Side-chain swaps in a nanobody against RecX

The target is the regulatory protein RecX from Bacteroidales, possibly a single domain of it: MEKKIRVEKAYERMARLCSRKECCTSDIRQRLSRMELSDKAMESIILKLKQEQYIDEERFIQSFINDKLRFNKWGRKKIEAALLQKQLPREMIDNSFSDYPEEALYSSLPDLLKKKWRSVKGNTPYEKKAKLVRYALSKGFSMREIDKCLNDLPLSERENET

The starting nanobody, numbered sequentially along its chain, is: QVQLQESGGGLVQPGGSLRLSCAASGFTFRRYSMRWYRQAPGEEREFVAFITSRGDFTNYADSVKGRFTISRDNGKNTLYLQMNSLKPEDTAVYFCVAKNSLGVESWGQGTQVTVSS

Folding the sequences together gives this model.
């Protein structure tokens, strides 16, 4: 039988964490699983955190999208994959992304491409451009977004066409 | 009913500054992302600036980056646009736009900004 004090301390610790940053259910459950708590006590703590608005999955998704766009320079596809791994609903993720202007979702891409172009190696401009595209795809950007940025980006090397 | 009331527009000389405000009522302001759009005579409406509901992410049209700053005060249900280094090309009616998580947009009536010597 769990001690009432242990459950209260675990709740207070999670509530302080959620006051400092947005939290999702899966991350909180993982943290609680490392504390000596029964499954019943753990789920009751999670329920209370939701009831008190410490956990709000819509707030978490929006905060996560904003952080990844601003600080990690990820594209939508990579952000979506990470959110799905946290067991967040696809519909909720899609609704959150629909709030953003299309251009906001790739606003970091021109600078990323410009910086990467300086380090990419290739025997032809075509080969270098292909490597640049693969890089942008790995960051989670779509081909449509990449094409828009490449058409407008003044690269320092002249492309040779024959 | 969602209500948006812009103010702070007017006539200003090139290089000058203006601060636009948008007072919001009839909805839970803190849950809405907000935008500024503008429309010059004979032109299509043009995106100016975007801010998330919590204010932690912003985005700007290239034409205004570095000169305009979008901000919000969720305690006062008010959206702002600080416009610095104004140019004649910034002359337009400026609209406050609210968008909820379901994609429903609500538009204000606009405030006129005129940049002329």
């Amino acid at each position: 039988m769990e001690k009432k004090i242990r459950v209260e301390k675990a709740y207070e610790r999670m509530a302080r964490l959620c006051s400092r940053k947005e939290c999702c259910t899966s991350d909180i459950r993982q943290r609680l699983s490392r504390m000596e708590l029964s499954d019943k006590a753990m789920e009751s703590i999670i329920l209370k955190l939701k009831q008190e608005q410490y956990i709000d999955e819509e707030r978490f998704i929006q905060s996560f999208i904003n952080d990844k766009l601003r600080f990690n320079k990820w594209g939508r596809k990579k952000i979506e994959a990470a959110l799905l791994q946290k067991q967040l609903p696809r519909e909720m993720i899609d609704n959150s992304f629909s709030d953003y202007p299309e251009e906001a979702l790739y606003s970091s891409l021109p600078d990323l491409l410009k910086k990467k172009w300086r380090s990419v190696k290739g025997n032809t401009p075509y080969e270098k451009k292909a490597k640049l595209v693969r890089y942008a795809l790995s960051k989670g950007f779509s081909m449509r977004e990449i094409d828009k940025c490449l058409n407008d980006l003044p690269l320092s090397e002249r492309e040779n066409e024959t | 009913q969602v209500q948006l009331q812009e103010s702070g527009g007017g006539l200003v000389q090139p290089g000058g500054s203006l601060r636009l405000s948008c007072a919001a009522s009839g909805f839970t302001f803190r849950r809405y992302s907000m935008r500024w759009y503008r429309q010059a005579p004979g032109e299509e409406r043009e995106f100016v600036a975007f801010i998330t509901s919590r204010g932690d992410f912003t985005n700007y049209a290239d034409s205004v980056k570095g000169r305009f700053t979008i901000s919000r005060d969720n305690g006062k249900n008010t959206l702002y646009l600080q416009m610095n280094s104004l140019k004649p090309e910034d002359t337009a009616v400026y609209f406050c736009v609210a968008k909820n998580s379901l994609g429903v947009e609500s538009w204000g009536q606009g405030t006129q900004v005129t940049v002329s010597s």

All structures and outcomes here are computer predictions, and none has been confirmed by experiment.

Is the T52->I variant worth synthesizing for tighter binding? No, it is predicted to bind worse than the starting design. The binder's T52, in CDR2, packs against target Y100, and with isoleucine there the model finds no reliable binding pose. Isoleucine is larger and lacks a hydroxyl, so this spot may need something small and polar.

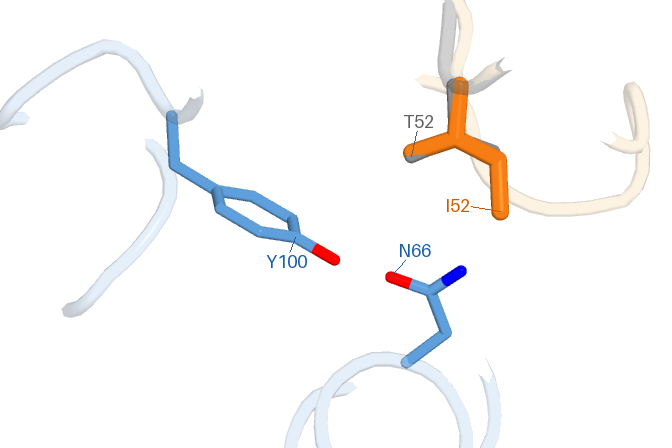
T52->I laid onto the earlier pose near target N66 and Y100, with the old side chain gray, the new one orange and target residues blue. Dashes in these pictures mark polar contacts in a single prediction; the text counts only contacts that most of the models share.

Would S53->T make the binder better? Probably, yes: predicted binding improves, and this becomes the best design so far. The contacts do not explain the gain, since the CDR2 serine hydrogen-bonds to target Q62 while the threonine only grazes it. The added methyl group may help shape the loop.

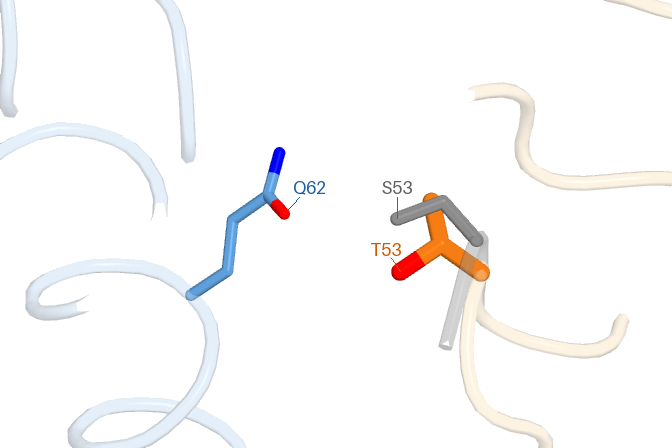
S53->T beside target Q62.

Does the F50->V/K99->R variant retain less affinity than the best design so far? Yes, it is predicted to retain far less, and it has no dependable pose. In CDR2, F50 lies against target Y100 and P101, ring-shaped partners that valine would cover poorly. In CDR3, K99 hydrogen-bonds to the backbone of target S98, and arginine keeps the charge but changes the geometry. Either swap could be responsible.

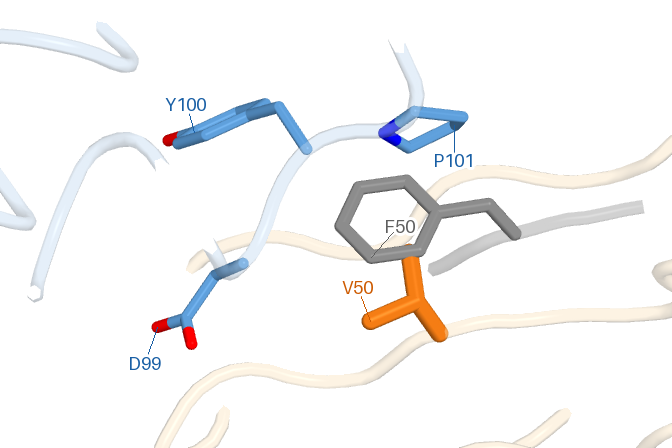
F50->V with target D99, Y100 and P101.

Does D56->Y damage binding? It does, severely, according to the prediction. The binder's D56, in CDR2, packs on and hydrogen-bonds to target N66, and also makes a backbone hydrogen bond with target R70. Tyrosine removes a negative charge close to target D67, yet the complex no longer settles into a clear arrangement. The ring may be too bulky for a site suited to a short hydrogen-bond acceptor.

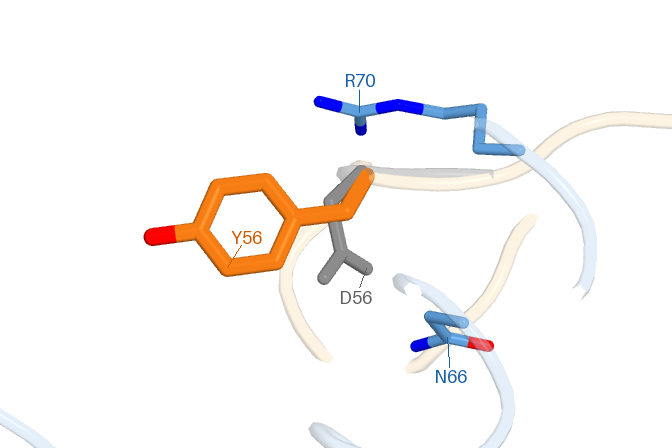
D56->Y laid onto the earlier pose, with target N66 and R70.

Is S101->D worth making for a tighter binder? Probably not; predicted binding looks about the same, so the serine stays. This CDR3 residue only brushes target E58, and the aspartate makes no lasting contact with the target. The position seems too peripheral for the added charge to matter much.

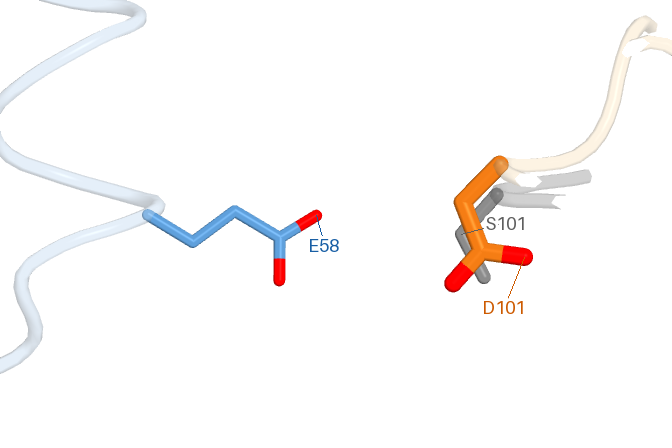
S101->D near target E58.

Would F57->G improve the binder? Probably not; it looks far worse in the prediction. F57, in CDR2, nestles among target N66, L69, Y100 and A104, and the glycine variant cannot be placed on the target with confidence. Removing the ring likely leaves a largely hydrophobic patch uncovered and may also loosen the loop.

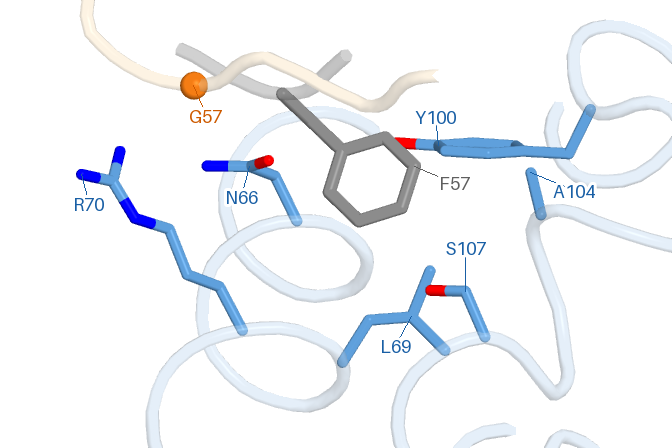
F57->G among target N66, L69, R70, Y100, A104 and S107.

Does S33->W/D56->T hold the target less tightly than the best design so far? Yes, its expected affinity is much lower, and no convincing pose emerges. The binder's S33, in CDR1, hydrogen-bonds to target D99, where tryptophan may be too large. Threonine at binder position 56 is uncharged and may not reproduce the aspartate's bond to target N66. Their separate effects are unknown.

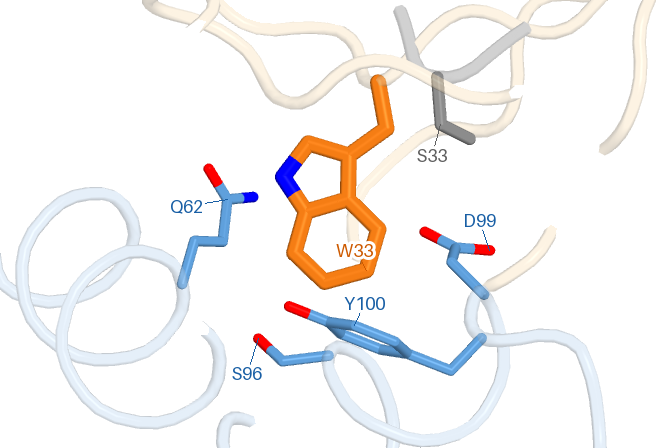
S33->W with target Q62, S96, D99 and Y100.

Does S33->R/R35->F harm binding? It does; modelled binding suffers badly and the pose becomes uncertain. Both CDR1 residues engage target D99, S33 through a hydrogen bond and R35 through a salt bridge and a hydrogen bond to its backbone. Phenylalanine can make neither of R35's bonds, and a new arginine at position 33 apparently does not compensate, though neither swap can be blamed alone.

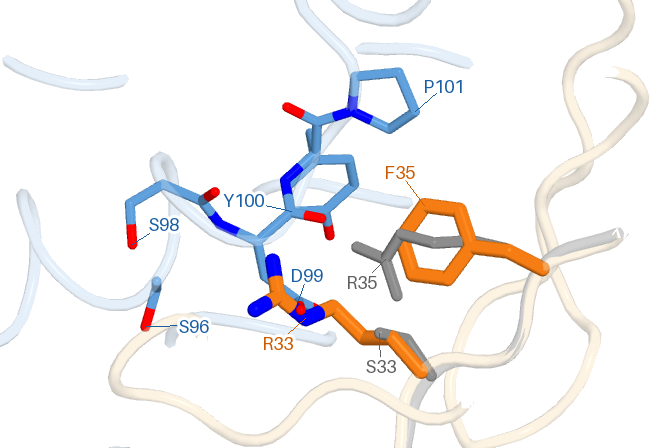
S33->R/R35->F laid onto the earlier pose, along target S96 and S98 to P101.

Is F50->N worth synthesizing if the goal is tighter binding? No, it is expected to bind far worse, with no trustworthy pose. A small polar amide replaces the CDR2 ring that rests on target Y100 and P101. Because this swap comes alone, it shows that the prediction is sensitive to position 50 itself, probably because the site needs a broad nonpolar face.

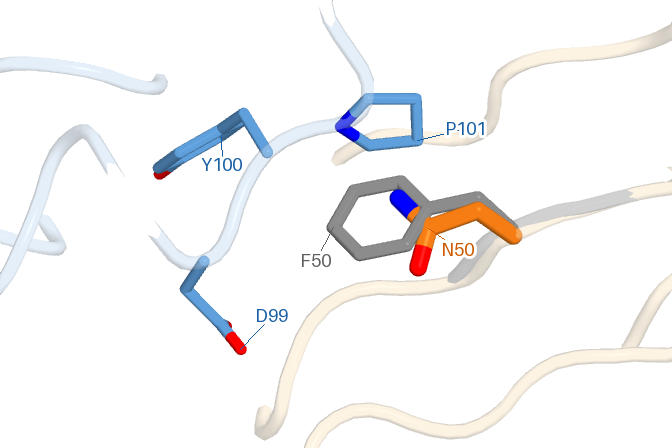
F50->N laid onto the earlier pose, with target D99, Y100 and P101.

Would R35->K/K99->S give a better binder? Probably not; predicted binding drops sharply, leaving no well-defined complex. Lysine keeps the positive charge in CDR1, but may be unable to reach both the side chain and backbone of target D99 as arginine does. In CDR3, serine is probably too short to replace the lysine's bond to the backbone of target S98. The loss could come from either or both.

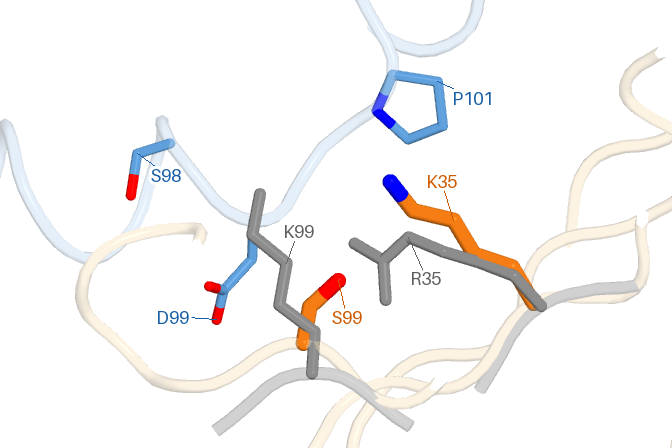
R35->K/K99->S with target S98, D99 and P101.

Does T52->I, now with threonine next door at position 53, leave less affinity than the best design so far? Yes, far less in the prediction. Once again, replacing the threonine that packs on target Y100 leaves no reliable pose. The same direction in both backgrounds supports the idea that this CDR2 site dislikes extra bulk, needs the hydroxyl, or both.

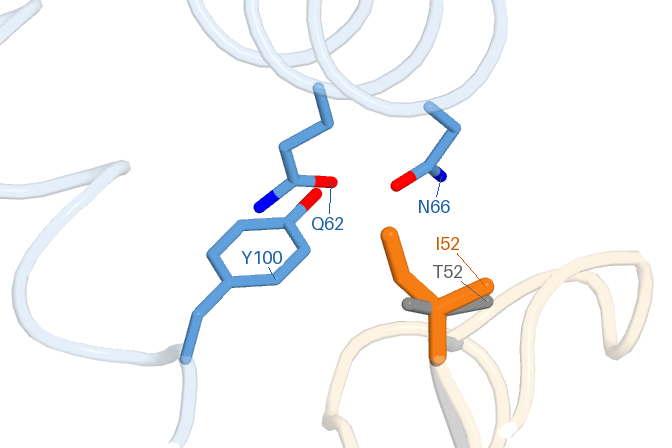
T52->I laid onto the earlier pose, with target Q62, N66 and Y100.

Does Y32->R/R54->Q damage binding? It doesn't; predicted binding improves, and both swaps join the best design so far. Position 32, in CDR1, has no consistent target contact before or after, while glutamine in CDR2 gives up R54's salt bridge to target E22. Elsewhere, the binder's R31 gains a salt bridge to the target's D56. The benefit may therefore be indirect, and it cannot be assigned to one swap.

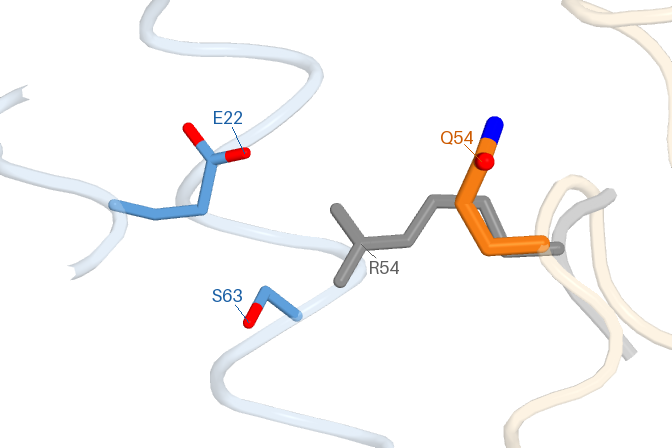
R54->Q with target E22 and S63.

Is F50->V/D56->L worth making for stronger binding? No, it is predicted to bind much more weakly and finds no clear pose. Valine shrinks the surface offered to target Y100 and P101, and leucine's side chain cannot hydrogen-bond to target N66. Both CDR2 positions have proved sensitive to other single swaps, so each may contribute here.

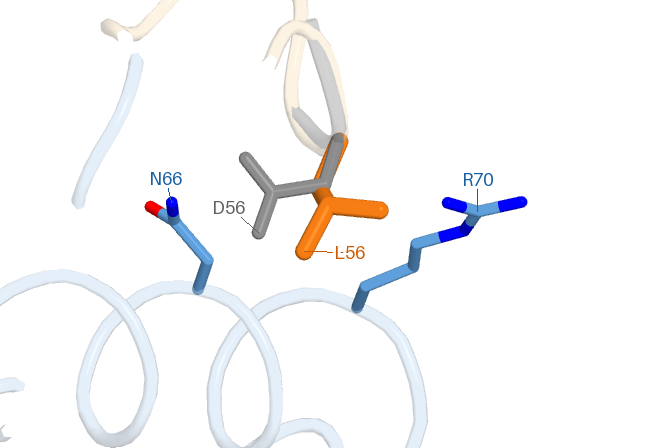
D56->L with target N66 and R70.

Would S33->N make the binder better? Probably, yes, and by a large predicted margin, so it is carried into the best design so far. The CDR1 serine hydrogen-bonds only to target D99, whereas asparagine keeps that bond, packs against D99 and also hydrogen-bonds to target Q62. Its slightly longer amide, both donor and acceptor, seems well sized to bridge them. The binder's F50 now packs on D99 too, and the gain comes despite binder R31 moving near the like-charged target R59.

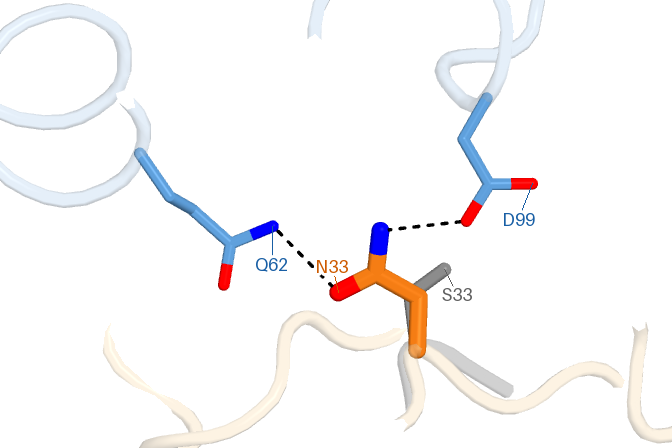
S33->N with target Q62 and D99.

Does returning to serine with T53->S cost affinity against the best design so far? Yes, the computed loss is large. In the current design, this CDR2 threonine hydrogen-bonds to target Q62 through both backbone and side-chain contacts, while serine merely skims target N66. The pose shifts, the binder's R31 loses its salt bridges to target D56 and E58, and its F50 comes off target D99. Since both residues have a hydroxyl, threonine's branch may be what keeps the loop in position.

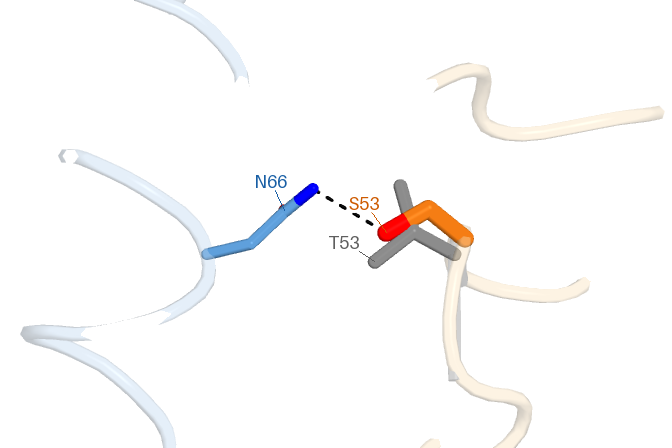
T53->S near target N66, with the old binder laid onto the new pose.

Does N33->R/T53->S hurt binding? It does; predicted binding falls steeply and no credible pose remains. The swaps replace the CDR1 asparagine that links target Q62 and D99, along with the CDR2 threonine that also holds Q62. Arginine could in principle pair with D99 but may be too long here. T53->S is already very costly alone, so the arginine's share is unclear.

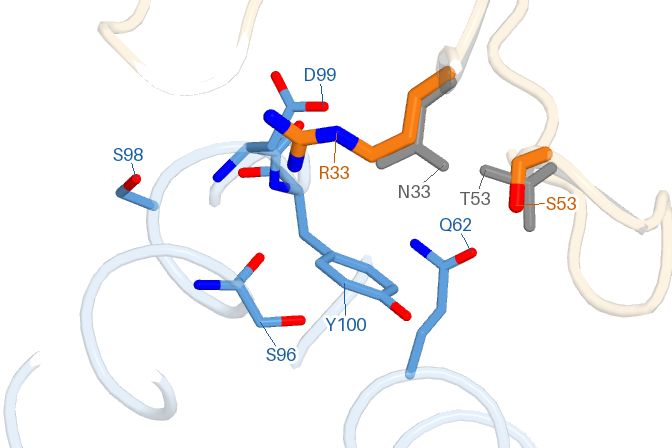
N33->R/T53->S laid onto the earlier pose, with target Q62, S96, S98, D99 and Y100.

The best design overall carries Y32->R/S33->N/S53->T/R54->Q. It is predicted to bind far better than the starting nanobody, with moderate confidence in the modelled interface.

Its sequence is: QVQLQESGGGLVQPGGSLRLSCAASGFTFRRRNMRWYRQAPGEEREFVAFITTQGDFTNYADSVKGRFTISRDNGKNTLYLQMNSLKPEDTAVYFCVAKNSLGVESWGQGTQVTVSS

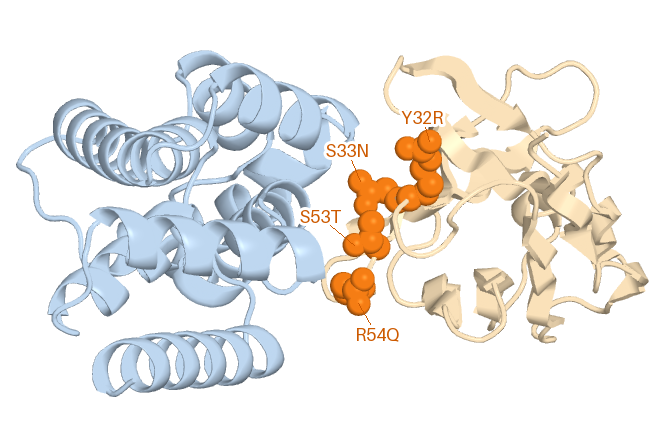
The whole final complex, with the target pale blue, the binder pale orange and the side chains that differ from the start as orange spheres.

The predictions favor a binder that covers the target's D99, Y100 and P101 together with the helical face bearing Q62, N66, L69 and R70. They favor aromatic rings at binder positions 50 and 57, the first over target D99 to P101 and the second among N66, L69, R70, Y100 and A104. The binder's F47 and N59 add packing on target P101 and A104, though neither is varied here.

Around those rings, the predictions favor compact polar side chains on the binder: asparagine at 33 to bridge target Q62 and D99, threonine at 53 for Q62, and threonine at 52 and aspartate at 56, both hydrogen-bonding to N66 in the final model. Binder R35 pairs with target D99, and R31 with target D56 and E58, although their individual value is not isolated. The salt bridge to target E22 appears dispensable, and binder position 101 seems to matter little.

The predictions argue against shrinking either ring, putting larger hydrophobic residues at binder positions 52 or 56, or trimming threonine 53 to serine. Bulky residues at 33 and replacements of R35 or K99 also call for caution, although these appear only in combination with other swaps.